# Designing an antibody Fv against an acyl carrier protein

The target was the acyl carrier protein of the Burkholderia cepacia complex.

Target sequence: MQPVTDHEPADQTRTALEGQIITALAGILDCDAETLSPIGRFDELGLDSLTSFRFAARLEEQLGTAIDVEWLYDYPTPGDLAAFLCTQC

Starting Fv (chains H: and L:, each numbered sequentially; unprefixed residues are the target's): VH: QVQLQQSGPELVRPGVSVKISCKGSGYTFTDYLMHWVKQSHAESLEWIGVISPDTSLRNYNQKFKDKATMTVDISSSTAYLELARLTSEDSAIYYCARQMDEGLGLAYWGQGTLVTVSS VL: DIVMTQTPKFLLVSAGDKVTITCKASQSISNYLTWYQQKPGQSPKLLIYYASNRYTGVPDRFTGSGYGTDFTFTISTVQAEDLAVYFCQQTYNFRRTFGGGTKVEIK

This is the structural model for those sequences.
Amino acid sequence: MQPVTDHEPADQTRTALEGQIITALAGILDCDAETLSPIGRFDELGLDSLTSFRFAARLEEQLGTAIDVEWLYDYPTPGDLAAFLCTQC
Amino acid sequence: QVQLQQSGPELVRPGVSVKISCKGSGYTFTDYLMHWVKQSHAESLEWIGVISPDTSLRNYNQKFKDKATMTVDISSSTAYLELARLTSEDSAIYYCARQMDEGLGLAYWGQGTLVTVSS
Amino acid sequence: DIVMTQTPKFLLVSAGDKVTITCKASQSISNYLTWYQQKPGQSPKLLIYYASNRYTGVPDRFTGSGYGTDFTFTISTVQAEDLAVYFCQQTYNFRRTFGGGTKVEIK
Repeated sequence: MQPVTDHEPADQTRTALEGQIITALAGILDCDAETLSPIGRFDELGLDSLTSFRFAARLEEQLGTAIDVEWLYDYPTPGDLAAFLCTQC
Repeated sequence: QVQLQQSGPELVRPGVSVKISCKGSGYTFTDYLMHWVKQSHAESLEWIGVISPDTSLRNYNQKFKDKATMTVDISSSTAYLELARLTSEDSAIYYCARQMDEGLGLAYWGQGTLVTVSS
Repeated sequence: DIVMTQTPKFLLVSAGDKVTITCKASQSISNYLTWYQQKPGQSPKLLIYYASNRYTGVPDRFTGSGYGTDFTFTISTVQAEDLAVYFCQQTYNFRRTFGGGTKVEIK
């Protein structure tokens, strides 16, 4: 019998955050989310200073937490950023 | 206009569970995060957690992980908070609150649901 | 958790007085601080977001300032209808913590 879970495991939460980051990124880049990877670097996808601020603002609204633009450089992939955000849950 | 209508007061005995509802209207339910907040007394607000109606992402305050379960029903634009195995320390007013546009503040609040656990 | 220390806990003032409330964060939260007002018997009401931005419809006597760890909320000329409990809240991470509240009474 499977227990009713009230909480997501850390890996499932990280994966869900990755998906939300990729969806927001796809919206900013105006592309299909399926073409994006959790290991793809934000700077190699063409985010510049302006689009990086727009991306961070979009994520703040979607996730309900601060997204410092500086984190896009410190955690430069959707996977890296999701892992960092997961530590702050 | 955005409105959050919560279910009515609950008076229960210890050990039971309650499920509080919060119906959103005047906006697209799946576009915004829903938060839950506990108020034990006039100077004590505690954030319980947040749920995304469109992705089912749930983030709980660690204090409430074993007490609270947040769910949504998209078809009825309703968020739910279930509180398990109630004790007198769970007696409080519980609020749902929607995040503002273009910010992180909680601009739209339900009227609150009073839960009283008699001992 | 990021601990928000709010002072004072209680103020008794006269109409027309200036009210100053302080919140200190246990770590830097940049400008991610929000202020709420809760009048008796009512739900909280958003006043200030991002430390200093007034929400729509909020009178200009309510102001906020600060960055990092030290934040200030001011009512420049308090009015009778400002009787309430005021709360700060950090929005820097998911576990949004509130200050302990400041009860403002008008004599």

All structures and outcomes here were predicted by computer, and none was measured.

## 1. Candidate H:L104N, L:T91I

H:Leu104, in CDR-H3, packed against Glu60, Gly64 and Thr65, while L:Thr91, in CDR-L3, made a backbone-to-backbone hydrogen bond with Ala66. With both substitutions, the binder was predicted to underperform the starting design, which remained the current lead. No reliable pose emerged. A polar amide may have replaced leucine poorly, or isoleucine may have disturbed the backbone pairing.

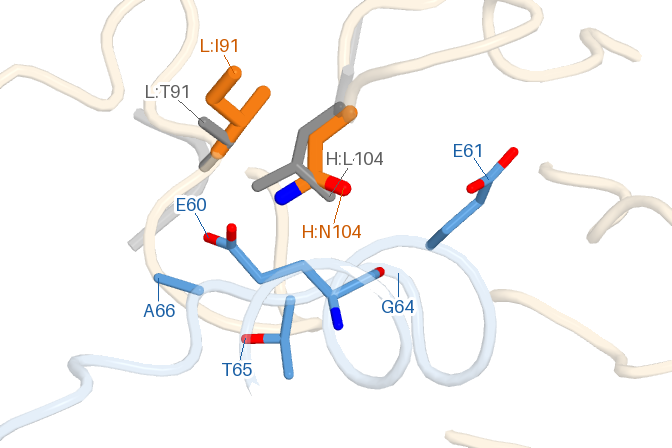
H:L104N and L:T91I, laid onto the earlier pose near Glu60, Gly64, Thr65 and Ala66, with old side chains gray, new ones orange and target residues blue. These views use one predicted model apiece and draw its polar contacts as dashes; only those that persist from model to model count as bonds in the text.

## 2. Candidate L:T91D, L:R96T

L:Thr91 paired with Ala66, and L:Arg96, also in CDR-L3, hydrogen-bonded to the backbone of Gly64. When these substitutions were introduced, predicted binding was essentially unchanged, and the lead was kept. The pose, however, was different: L:Asp91 only grazed Ser49, and L:Thr96 had no stable contact. The tie therefore did not show that the original bonds were dispensable in the original pose.

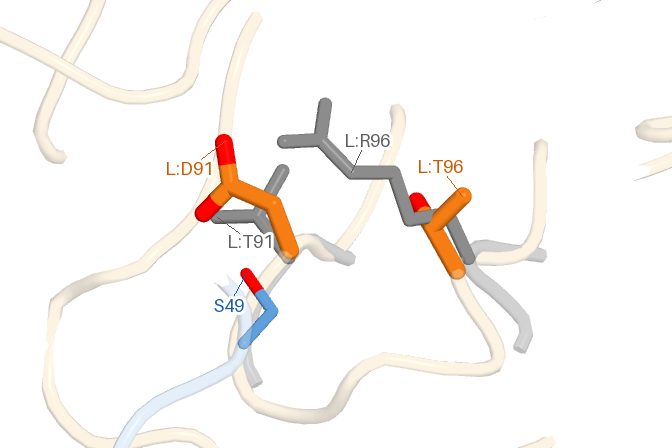
L:T91D and L:R96T near Ser49, with the old binder laid onto the new pose.

## 3. Candidate H:S52T, L:Y32F, L:F94L

H:Ser52, in CDR-H2, brushed Gln20. L:Tyr32, in CDR-L1, hydrogen-bonded to Glu60 and lay against it and Ala66. L:Phe94, in CDR-L3, contacted Leu63, Thr65 and Cys89, with a backbone bond to Thr65. The candidate showed a loss in predicted affinity and was dropped. It could not be placed with confidence. Removing the hydroxyl that bonded Glu60 was one plausible cost, but no substitution was isolated.

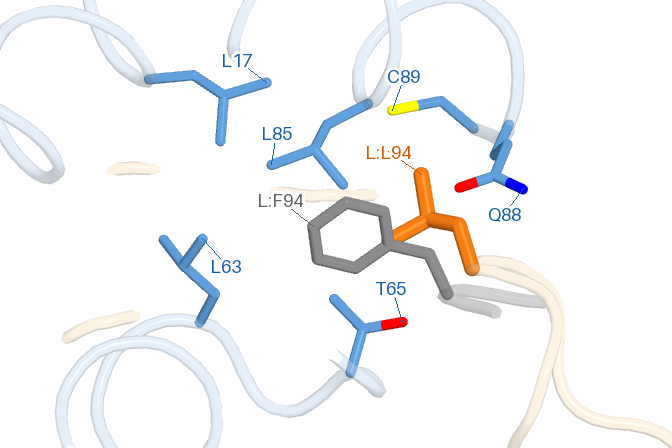
L:F94L, laid onto the earlier pose near Leu63, Thr65 and Cys89.

## 4. Candidate L:Y92L

L:Tyr92, in CDR-L3, rested against Trp71. The leucine variant was predicted to bind less well than the current lead and was discarded. Its pose was uncertain. Leucine is hydrophobic but lacks tyrosine's flat ring and polar tip, so greasiness alone was apparently insufficient here.

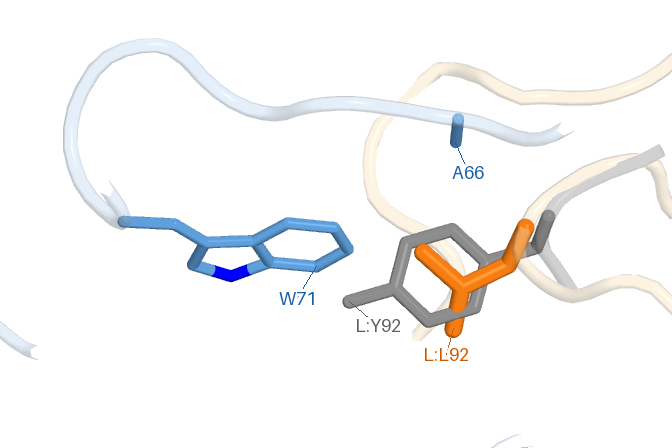
L:Y92L beside Ala66 and Trp71.

## 5. Candidate L:N93H, L:F94S

L:Asn93 lightly touched Thr65 and Gln88, and L:Phe94 packed against Leu63, Thr65 and Cys89. Introducing this pair left modelled binding about the same, so the lead stood. In a shifted pose, both new residues hydrogen-bonded to the Gln88 backbone. L:His93 also leaned on Gln88, while L:Ser94 kept its packing and backbone bond with Thr65. New polar contacts may have offset the lost ring.

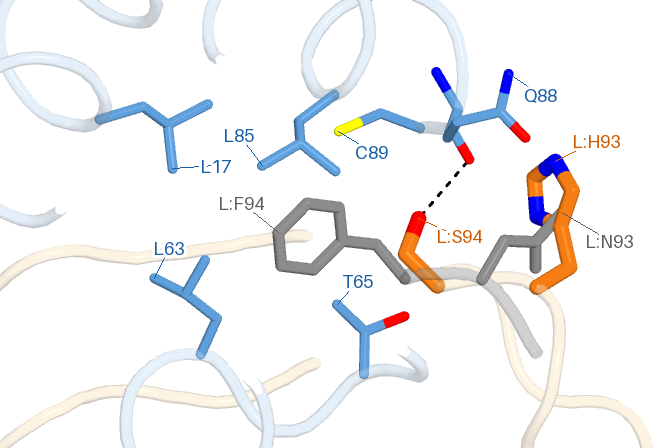
L:F94S and L:N93H near Leu63, Thr65, Gln88 and Cys89.

## 6. Candidate H:S52N, H:Q99N, H:E102K

H:Ser52 grazed Gln20. In CDR-H3, H:Gln99 skimmed Glu60, Glu61 and Gly64, and H:Glu102 skimmed Glu61. The result was a gain in predicted affinity, and this candidate became the current lead.

The new contacts were faint: H:Asn52 with Gln20 and Gln62, H:Asn99 with Gly64, and H:Lys102 with Glu61. Elsewhere, L:Tyr92 gained a hydrogen bond to Asp68, and L:Phe94 traded Leu63 for Gln88. Placing a positive charge near Glu61 may have relieved repulsion, though credit could not be assigned.

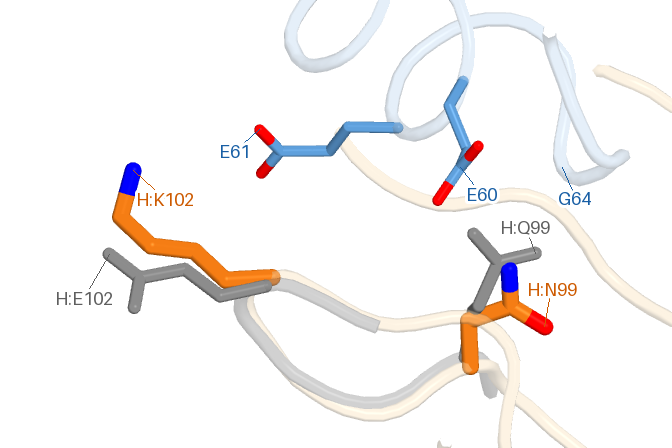
H:Q99N and H:E102K near Glu60, Glu61 and Gly64.

## 7. Candidate L:Y92W

L:Tyr92 now both touched Trp71 and bonded to Asp68. With tryptophan there, the binder was predicted to underperform the current lead and was not kept. L:Trp92 packed against Ala66 and Trp71 but made no bond to Asp68, and L:Phe94 switched from Gln88 back to Leu63. A larger ring apparently could not compensate for the missing hydroxyl.

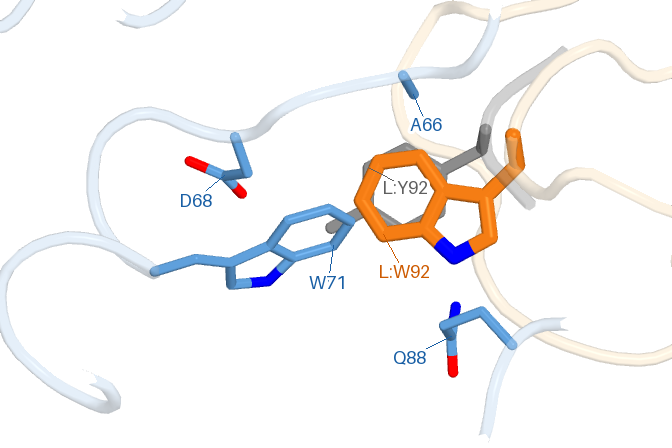
L:Y92W near Ala66, Asp68 and Trp71.

## 8. Candidate H:D101N, H:A107G, L:N93T

H:Asp101 and H:Ala107, in CDR-H3, had no lasting target contacts, whereas L:Asn93 lay against Gln88. When all three were replaced, predicted binding weakened, and the lead was retained. No dependable pose was found. The contacts did not explain the loss, although residues that never touch the target can still shape a binding loop.

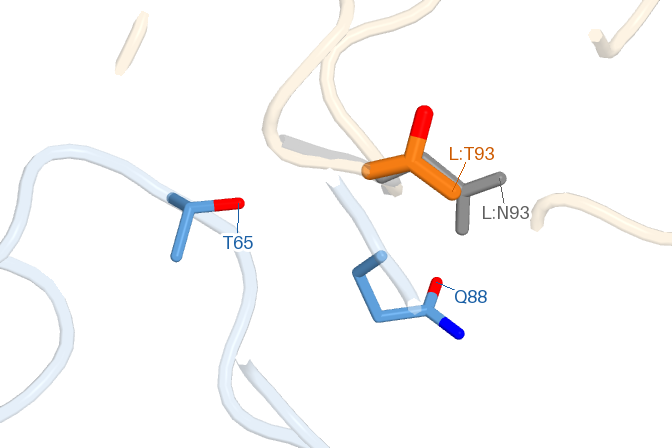
L:N93T near Thr65 and Gln88.

## 9. Candidate H:L104F, L:F94Y

H:Leu104 sat against Glu60 and the loop from Gly64 to Ala66. L:Phe94 packed against Thr65 and Gln88, bonding to both through its backbone. This candidate suffered a large loss in predicted affinity and was set aside. Its placement was unresolved. Phenylalanine may have been too bulky for the leucine's site, but this pair alone could not show which substitution was responsible.

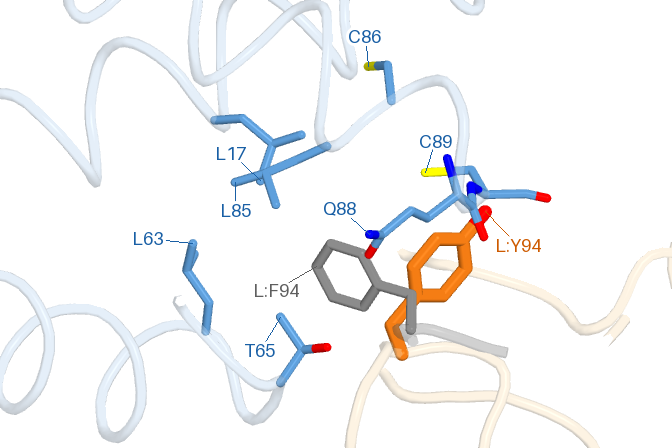
L:F94Y, laid onto the earlier pose near Leu63, Thr65, Gln88 and Cys89.

## 10. Candidate H:S56G, L:Y92E

H:Ser56, in CDR-H2, made no steady contact, while L:Tyr92 engaged Asp68 and Trp71. The double variant was predicted to fall far short of the current lead and was rejected. No trustworthy pose was obtained. Glutamate would remove the ring and bring a negative charge toward Asp68, a likely penalty, although the glycine could also have loosened CDR-H2.

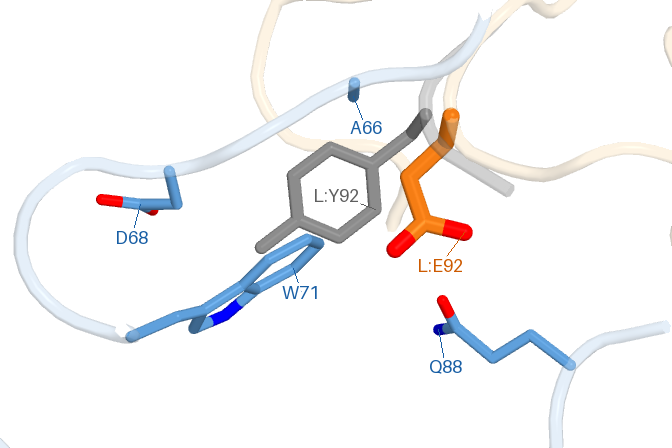
L:Y92E near Asp68 and Trp71.

## 11. Candidate H:N99Q

H:Asn99 made only a glancing contact with Gly64. When the original glutamine was restored, predicted binding improved, giving a new lead.

H:Gln99 brushed Glu61 as well as Gly64. H:Leu57 regained Gln20, L:Phe94 regained Leu63, and framework residue H:Gln62 formed a backbone-to-backbone bond with Cys89. The longer side chain may have seated the whole Fv better. This also suggested that the gain in candidate 6 came from H:S52N, H:E102K or both.

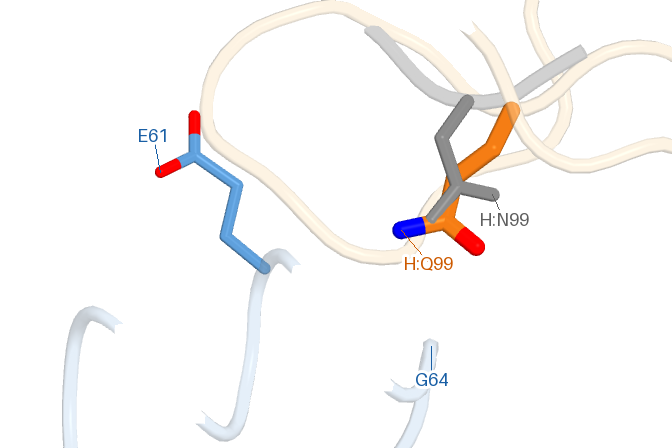
H:N99Q near Glu61 and Gly64.

## 12. Candidate H:L57S, H:K102H

H:Leu57, in CDR-H2, packed against the helical residue Gln20, and H:Lys102 grazed Glu61. Predicted affinity fell, and the lead was unchanged. H:Ser57 scarcely reached Gln20, while H:His102 still grazed Glu61. Lost nonpolar surface, a weaker positive charge, or both could have been responsible.

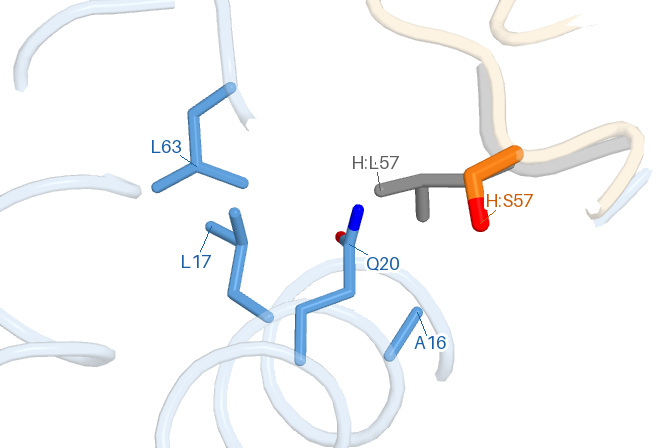
H:L57S near Ala16, Leu17, Gln20 and Leu63.

## 13. Candidate H:L57F, L:F94Y

H:Leu57 touched Gln20. L:Phe94 contacted Leu17, Leu63, Thr65, Leu85, Gln88 and Cys89, with backbone bonds to Thr65 and Gln88. Carrying both substitutions, the binder was predicted to outperform the current lead and replaced it.

H:Phe57 spread across Ala16, Leu17, Gln20 and Leu63, a largely nonpolar patch suited to a ring. L:Tyr94 packed against only Leu63, Thr65 and Gln88, but kept both backbone bonds and added a hydrogen bond to the Leu63 backbone. Either could have driven the gain. Tyrosine's tolerance here made H:L104F the likelier culprit in candidate 9.

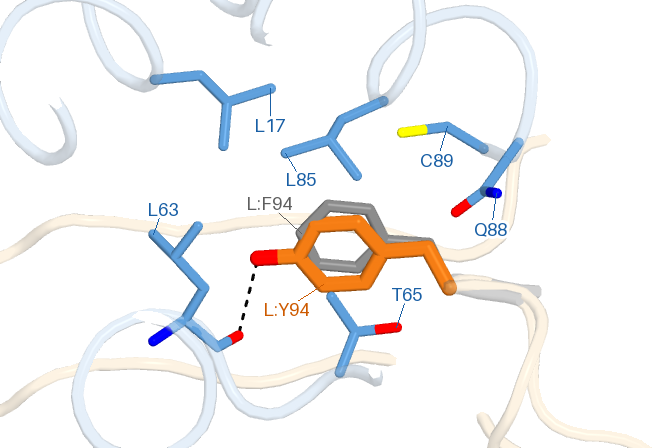
L:F94Y near Leu17, Leu63, Thr65 and Gln88.

## 14. Candidate H:Q99E, L:Y94F

H:Gln99 skimmed Glu60, Glu61 and Gly64, and L:Tyr94 bonded to the Leu63 backbone. When these substitutions were introduced, predicted binding was greatly weakened, so neither was kept. The pose could not be established. Phenylalanine had served at L:94 in earlier leads, which pointed toward repulsion between H:Glu99 and the target's two glutamates, though the lost hydroxyl may have contributed.

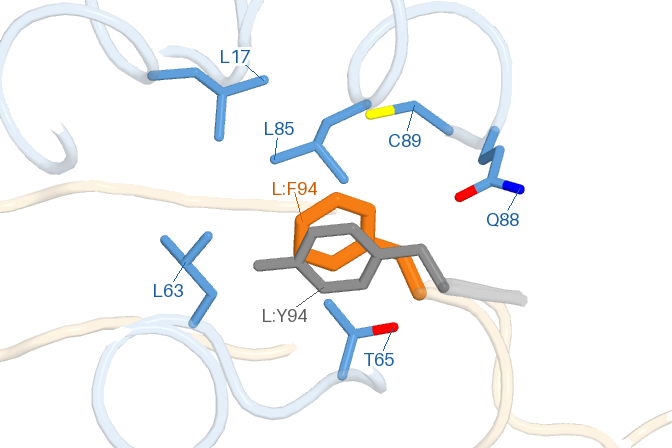
L:Y94F near Leu63, Thr65 and Gln88.

## 15. Candidate H:F57Y

H:Phe57 covered Ala16, Leu17, Gln20 and Leu63. Adding a hydroxyl caused a large loss in predicted affinity, and the lead stayed. H:Tyr57 kept the other contacts but lost Leu63, and L:Tyr92 lost its bond to Asp68. The hydroxyl probably fitted this nonpolar patch poorly and displaced the Fv.

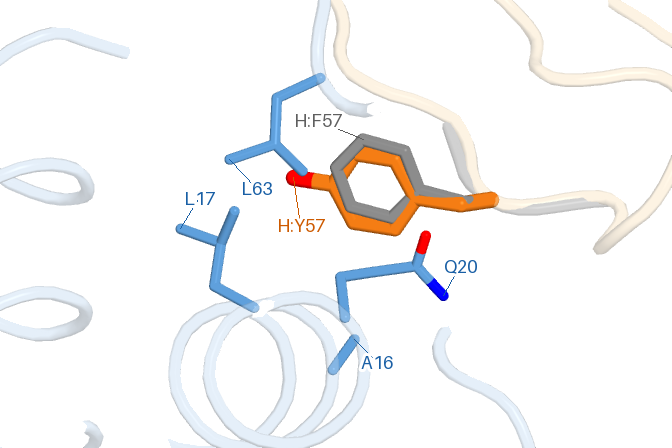
H:F57Y near Ala16, Leu17, Gln20 and Leu63.

## 16. Candidate H:N52H, L:Y32R, L:Y94F

H:Asn52 brushed Gln20 and Gln62, L:Tyr32 bonded to Glu60 and touched Ala66, and L:Tyr94 bonded to Leu63, Thr65 and Gln88. This binder was predicted to underperform the current lead and was not adopted.

H:His52 kept the same light contacts, and L:Arg32 formed salt bridges with Glu60 and Asp68. Other gains included H:Asn59 against Cys89 and H:Lys102 against Glu61. However, L:Phe94 kept only its Thr65 bond, H:Phe57 lost Gln20 and Leu63, and H:Gln62 lost Cys89. These losses apparently outweighed the new salt bridges.

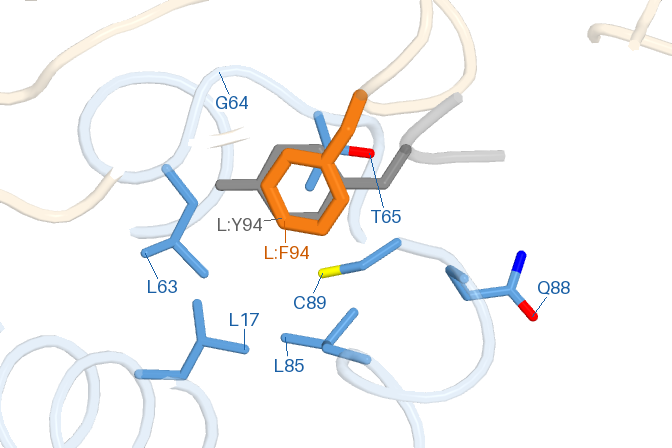
L:Y94F near Leu63, Thr65, Gln88 and Cys89.

## The final design

Candidate 13 was the best overall. It carried H:S52N, H:L57F, H:E102K and L:F94Y, had a confidently modelled interface, and was predicted to bind far better than the start.

Final sequence: VH: QVQLQQSGPELVRPGVSVKISCKGSGYTFTDYLMHWVKQSHAESLEWIGVINPDTSFRNYNQKFKDKATMTVDISSSTAYLELARLTSEDSAIYYCARQMDKGLGLAYWGQGTLVTVSS VL: DIVMTQTPKFLLVSAGDKVTITCKASQSISNYLTWYQQKPGQSPKLLIYYASNRYTGVPDRFTGSGYGTDFTFTISTVQAEDLAVYFCQQTYNYRRTFGGGTKVEIK

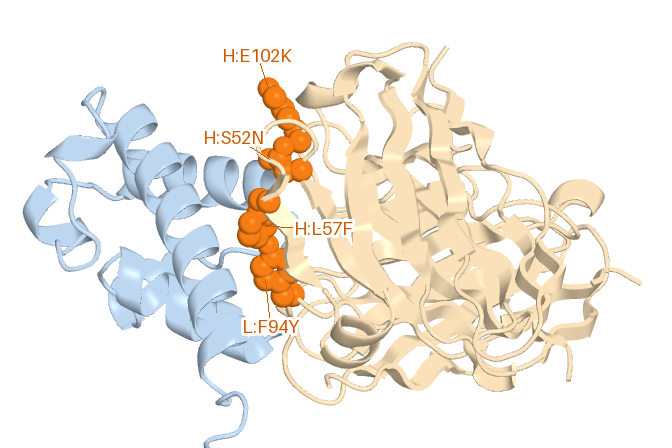
The whole final complex, with the target pale blue, the binder pale orange and side chains that differ from the start as orange spheres.

## What this target wanted

The predictions favored nonpolar packing around Leu63 and the adjoining loop: phenylalanine at H:57, supported by H:Leu33, and leucine at H:104. Tyrosine was preferred at L:92, where it reached both Trp71 and Asp68. Tyrosine at L:94 was also part of the best design, though never tested alone.

Hydrogen bonds to the target's backbone anchored CDR-L3, linking L:Thr91 to Ala66, L:Tyr94 to Leu63, L:Arg95 to Gln88 and Cys89, and L:Arg96 to Gly64. The acidic surface around Glu60 and Glu61 appeared to suit neutral donors or a positive charge: L:Tyr32, L:Tyr50, H:Gln99 and H:Lys102.

The clearest things to avoid in these predictions were tyrosine at H:57, leucine or tryptophan at L:92, and asparagine at H:99. Combined substitutions also argued, less firmly, against glutamate at H:99 or L:92, serine at H:57, and asparagine or phenylalanine at H:104.